Scientist: A lone tryptophan sits in a loop at this site, near an arginine and several hydrophobic side chains. The target is a DUF4332 domain-containing protein from unclassified Chloroflexota, possibly just one domain of it, and the binder is a 93-residue minibinder.

Target sequence: MDGLDRLPPRAGGSAAADVRIRALAVWPGLDRKKLARTCGDPVRVARLVERRTALPRESIIGILEGRS

Starting binder: MSEKEIEEVRELFKRLIKAMEEEDIDSMKEVNRQLFEKISLSSFLKGLYVAERYKAEMDKESSPGRREEIKKKKIEELRKLIDEYMKEAKAAQ

Backbone model:
Amino acid sequence: MDGLDRLPPRAGGSAAADVRIRALAVWPGLDRKKLARTCGDPVRVARLVERRTALPRESIIGILEGRS
Amino acid sequence: MSEKEIEEVRELFKRLIKAMEEEDIDSMKEVNRQLFEKISLSSFLKGLYVAERYKAEMDKESSPGRREEIKKKKIEELRKLIDEYMKEAKAAQ
């Protein structure tokens, strides 16, 4: 048994933190204060992203929810 | 992907480039909606990362001539990614 089985999976971390991390990885120019105020809600984050991209909201939400 | 699906994606990419050249945001949104459903997320994100890099460069630039140059460079880089995608999609057929 190697040590990887003993580490808690990082995917089980806060879903809100995961959404914010993905948002900043794809859109690093997002306003950090406004992003924090979303509390990681994918719909609220998508509203911020929608203003700066030529992407429809449903595509943005798919990216934020980890459809990777 | 079937040959029919490959041709649909090729046509979507052509529409995307035309919409970008014309700065037709509504068309870009509709085309991106369809591409998001038809190509892999990893391939879609490659194009999105390019666009976001050039947006950052564009946000720093006020000269119309330099802004047009940045737009042309963005479109050229996206064309290369599209050509690579289409080549790989046909090879896997």

Colleague: Nothing here is measured in a lab; the structures and outcomes are all computed predictions. The binder faces the site with its second and third helices. Each round is compared with the working design, which begins as that starting sequence.

Scientist: With F44Y, in the third helix, is the binder predicted to hold the target more tightly or more loosely?

Colleague: More loosely. Either ring rests against target L55, while binder L41 and S42 gain contacts near the target's N-terminus, so the contacts don't explain the decline. The added hydroxyl may be costly in a hydrophobic spot.

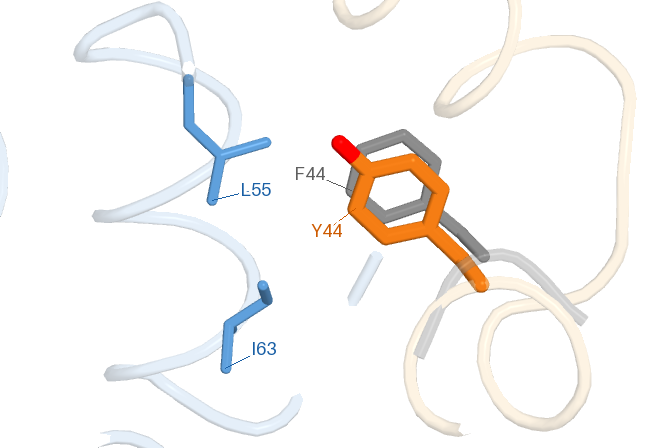
F44Y near target L55 and I63, with the old side chain gray, the new one orange and target residues blue. These views use one predicted model apiece and draw its polar contacts as dashes; a bond that most other predictions lack is treated as absent in the text.

Scientist: Choose a label for E52F, further along that helix: beneficial, detrimental or neutral.

Colleague: Strongly detrimental, as predicted. Binder E52 lies against the tryptophan, target W27, and forms a salt bridge with target R52. With phenylalanine, no reliable complex emerges. A bulky, uncharged ring probably suits this partly polar spot poorly.

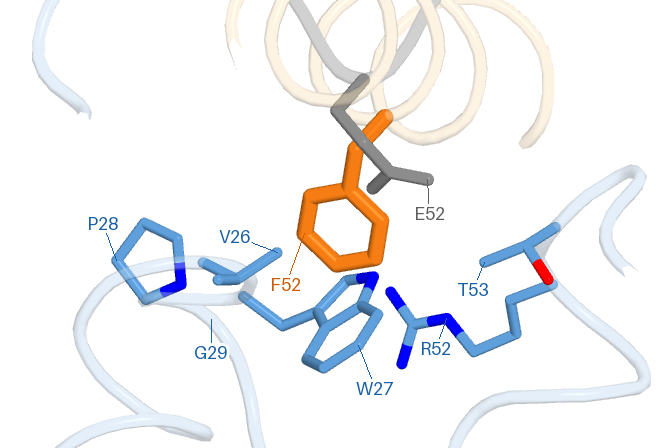
E52F beside target W27, P28, R52 and T53.

Scientist: Would R33V/F36L, both in the second helix, make a stronger or weaker binder?

Colleague: Weaker, by prediction. Valine keeps the arginine's contact with target P56. But binder F36 covers target S59, G62 and I63, whereas leucine only grazes target L55 and S59. Binder L48 and Y49 also lose hydrophobic contacts. This round alone can't divide the cost between the mutations.

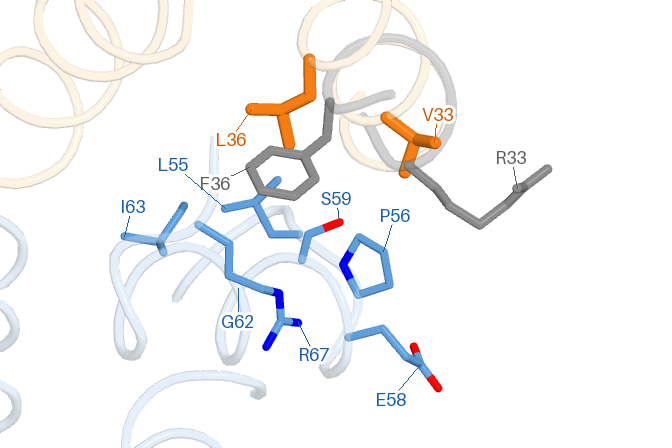
R33V/F36L with target L55, P56, S59, G62 and I63.

Scientist: Would N32M, on the same helix, tighten or loosen the grip?

Colleague: It is expected to loosen it greatly, leaving the binder's placement uncertain. Binder N32 hydrogen-bonds to the backbone of target A54 and touches target L55. Methionine's side chain can't make that bond, which suggests the small amide helps position the helix.

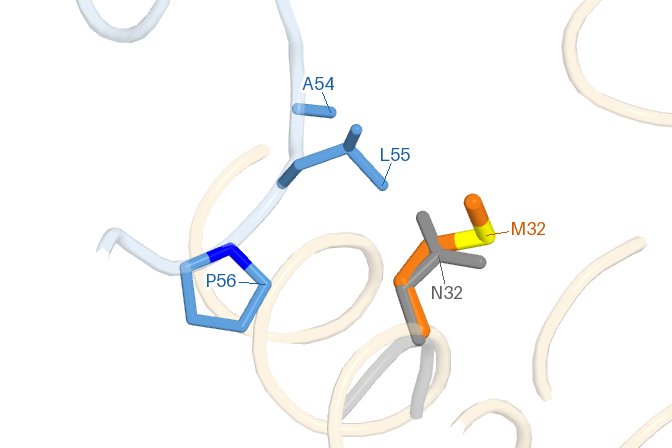
N32M, laid onto the earlier design's pose, with target A54, L55 and P56.

Scientist: Explain what K29Y/K55T does to binding.

Colleague: It impairs predicted binding. In the second helix, binder K29 touches target A54; tyrosine adds target L55 and P56 and a hydrogen bond to the backbone of target E50. In the third, binder K55 leans on target R52 despite their like charges, while threonine makes no lasting contact. Either mutation could be responsible, but tyrosine's wider reach isn't enough to make the pair pay.

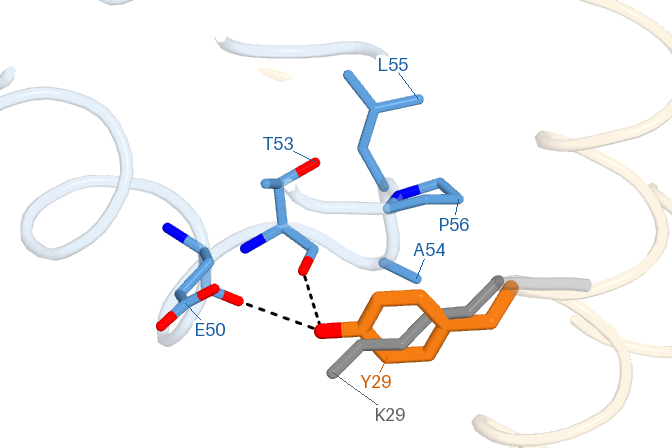
K29Y with target E50, A54, L55 and P56.

Scientist: Tell me whether R33M/E52W affects binding.

Colleague: It seems to: predicted binding weakens sharply, and no dependable pose remains. Originally, binder R33 meets target P56, and binder E52 meets target W27 and R52. The result resembles E52F, so an aromatic replacing the glutamate is a plausible cause, though R33M may contribute.

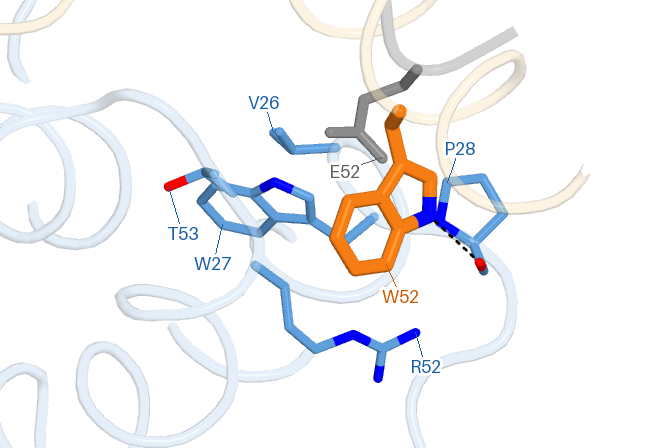
E52W near target V26, W27 and R52.

Scientist: Does L45V, in the third helix, bind more tightly or more loosely?

Colleague: Neither; it is predicted to bind about as well. Binder L45 sits against target V26 and I63, and the shorter valine only brushes target V26. Binder F44 picks up target I63, which may compensate. With no gain, leucine stays.

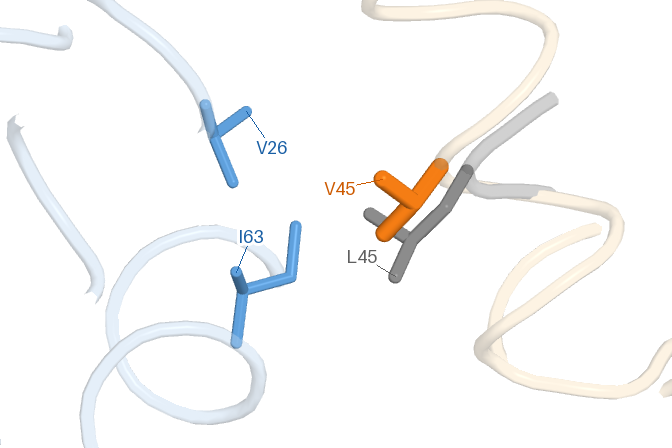
L45V with target V26 and I63.

Scientist: Which label fits L41H/F44L, near the start of that helix?

Colleague: Severely detrimental in the prediction. Binder L41 touches target S68 and binder F44 touches target L55, but the variant has no trustworthy docked position. Adding polarity and removing a ring may together erode the hydrophobic face, although their effects can't be separated.

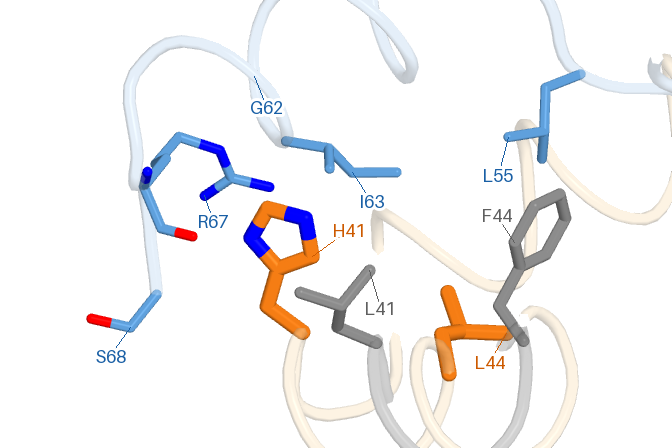
L41H/F44L with target L55, I63, R67 and S68.

Scientist: Would F36L on its own give a stronger or weaker binder?

Colleague: Neither; predicted strength is comparable, and phenylalanine stays. Leucine merely skims target S59, giving up target G62 and I63, and binder E52 loses its salt bridge. New contacts from binder K29, L41 and S42 may offset that. The earlier R33V/F36L decline therefore points to R33V, at least alongside leucine.

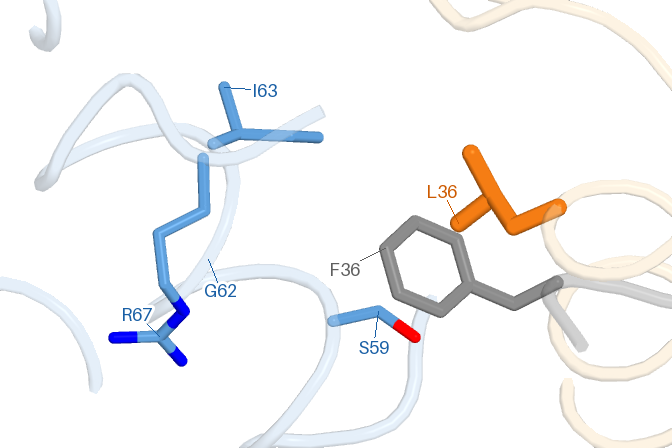
F36L facing target S59, G62 and I63.

Scientist: Would F36I tighten or loosen the grip?

Colleague: Loosen it, in the model. Isoleucine retains target I63 but not target S59 or G62. Since leucine gives up contacts too, lost coverage can't be the whole explanation. Isoleucine branches close to the backbone, which may fit this helical position less well.

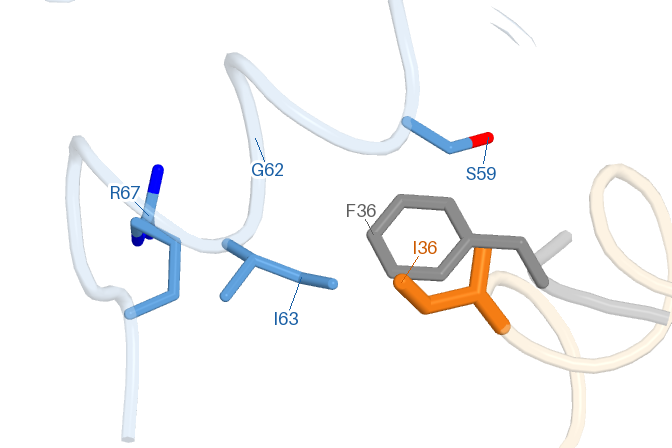
F36I with target S59, G62 and I63.

Scientist: Explain what F36E does.

Colleague: It greatly impairs computed binding. Glutamate hydrogen-bonds to target S59 but abandons the ring's contacts with target G62 and I63, and the salt bridge from binder E52 disappears. That bridge also goes with F36L, so the likelier problem is a charge placed over a largely nonpolar surface.

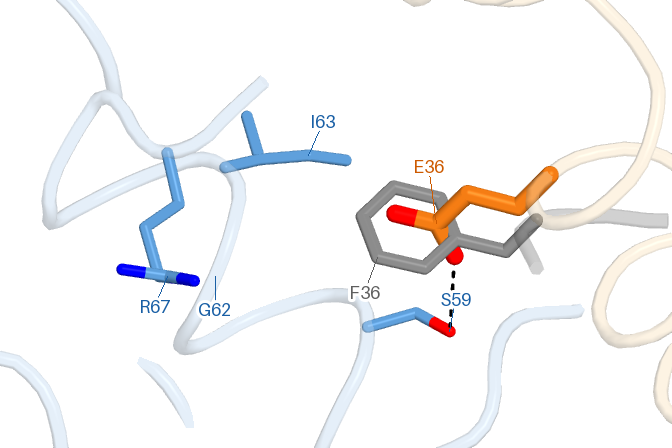
F36E opposite target S59, G62, I63 and R67.

Scientist: Does K29E/L41V affect binding?

Colleague: Apparently so: predicted binding drops steeply. Binder K29 and L41 touch target A54 and S68 respectively, and after both change, no convincing arrangement is found. The new glutamate might be repelled by target E50, or valine might be too short; this round can't say which.

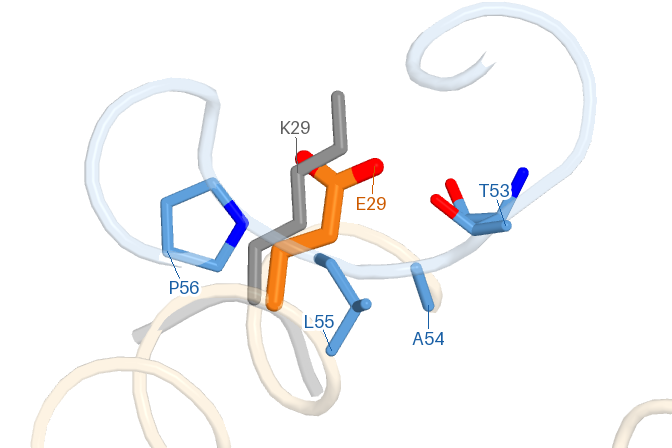
K29E, laid onto the earlier design's pose, with target T53, A54, L55 and P56.

Scientist: With M28Q, in the second helix, is binding tighter or looser?

Colleague: Tighter, as predicted, so M28Q enters the working design. Glutamine touches target A54 just as methionine does. Elsewhere, binder L41 reaches target L4, and binder S42 hydrogen-bonds to target D2 and the backbone of target G3. Those same additions accompany the weaker F44Y, so they don't settle the cause. A polar side chain may simply suit this spot better.

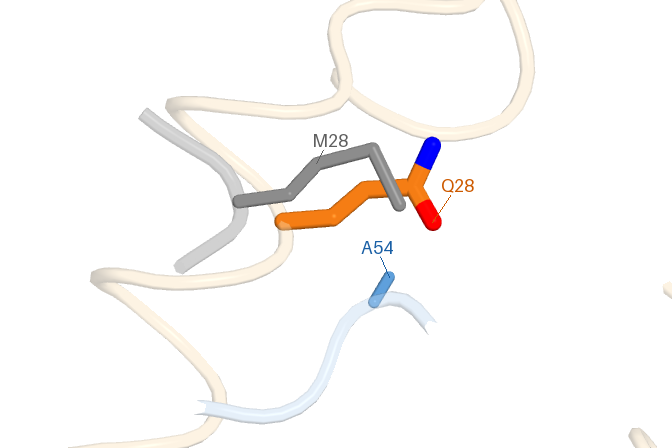
M28Q beside target A54.

Scientist: On that background, is L48V, in the third helix, beneficial, detrimental or neutral?

Colleague: Beneficial by prediction, and it is carried forward. Leucine contacts target V26, W27 and L55; valine lets go of target V26 and keeps the others. Binder E52 now meets target P28, and binder K29 forms a salt bridge with target E50. Perhaps the smaller hydrophobic side chain lets its neighbors settle closer.

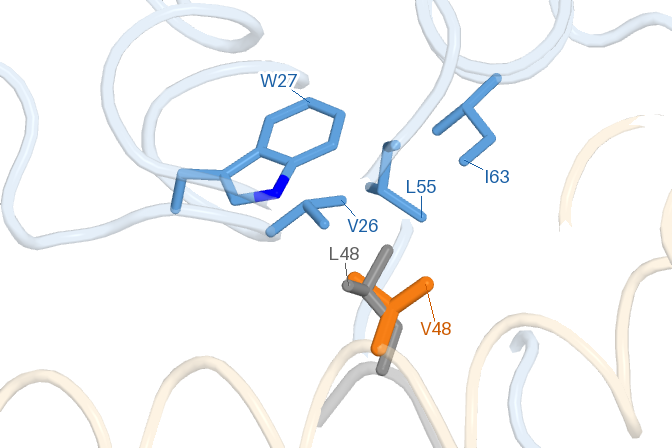
L48V among target V26, W27, L55 and I63.

Scientist: Would adding L41I/A56T, at opposite ends of the third helix's contact face, make the binder stronger or weaker?

Colleague: Stronger, in the model, and both join the working design. Isoleucine keeps leucine's contact with target S68 but drops target L4. Threonine lightly touches target G29 and R52, where alanine has no steady partner. Salt bridges appear from binder E37 to target R67 and from binder D59 to target R52. Binder K29 loses its bridge, while binder K55 no longer holds its charge close to target R52. Better charge pairing may explain the gain, but neither mutation can be credited alone.

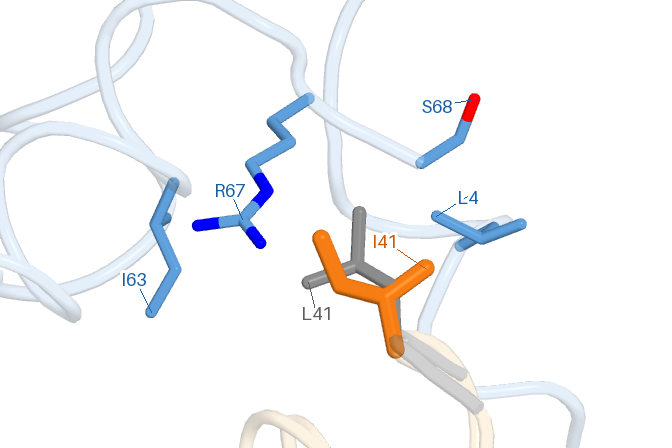
L41I with target L4, I63, R67 and S68.

Scientist: Would S42M, early in the third helix, tighten or loosen the grip?

Colleague: Neither, likely; predicted binding is about the same. Binder S42 hydrogen-bonds to target D2 and the backbone of target G3, and touches target L4. Methionine sustains none of this, which suggests those contacts are dispensable here. Serine stays.

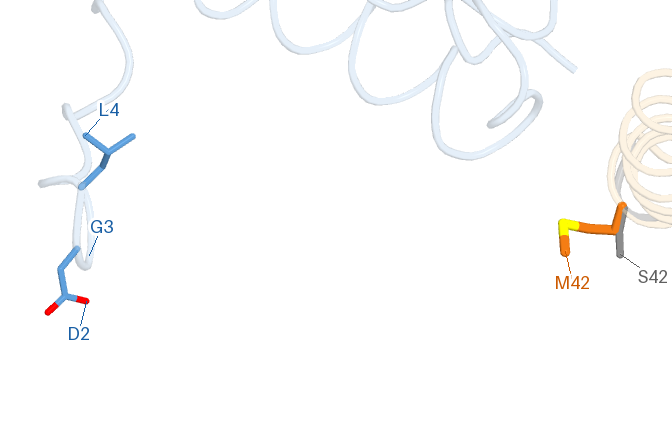
S42M near target D2, G3 and L4.

Scientist: Which design comes out best overall?

Colleague: The one carrying M28Q/L41I/L48V/A56T. It is predicted to bind far better than the starting binder, with a confidently modelled interface.

Its sequence is: MSEKEIEEVRELFKRLIKAMEEEDIDSQKEVNRQLFEKISISSFLKGVYVAERYKTEMDKESSPGRREEIKKKKIEELRKLIDEYMKEAKAAQ

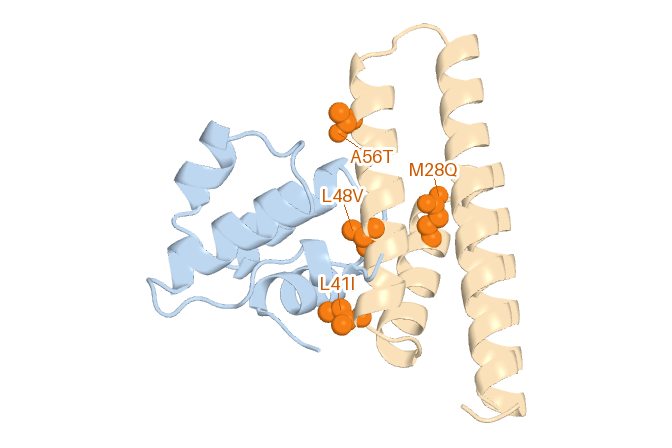
The whole final complex, with the target pale blue, the binder pale orange and side chains that differ from the start shown as orange spheres.

Scientist: So what does this target want from a binder?

Colleague: The predictions favor a hydrophobic center with well-matched polar groups around it. Binder F44, L45 and V48 together cover target W27, L55 and I63. On the binder, phenylalanine beats tyrosine at 44, valine beats leucine at 48, and either leucine or valine serves at 45. Position 36, over target S59, G62 and I63, takes phenylalanine or leucine. Binder Y49 reaches target G3, R6 and V26, though no mutation tests it.

Around that center, they favor binder N32 bonding to the backbone of target A54, glutamine at binder position 28, and binder E52 beside target W27 and R52. The best design also keeps binder R33 against target P56, carries I41 and T56 as a pair, and sets binder E37 and D59 against the target's arginines.

They disfavor aromatics at binder position 52, methionine at 32, and isoleucine or especially glutamate at 36. The paired changes K29E/L41V, L41H/F44L, K29Y/K55T and R33V/F36L are also best avoided.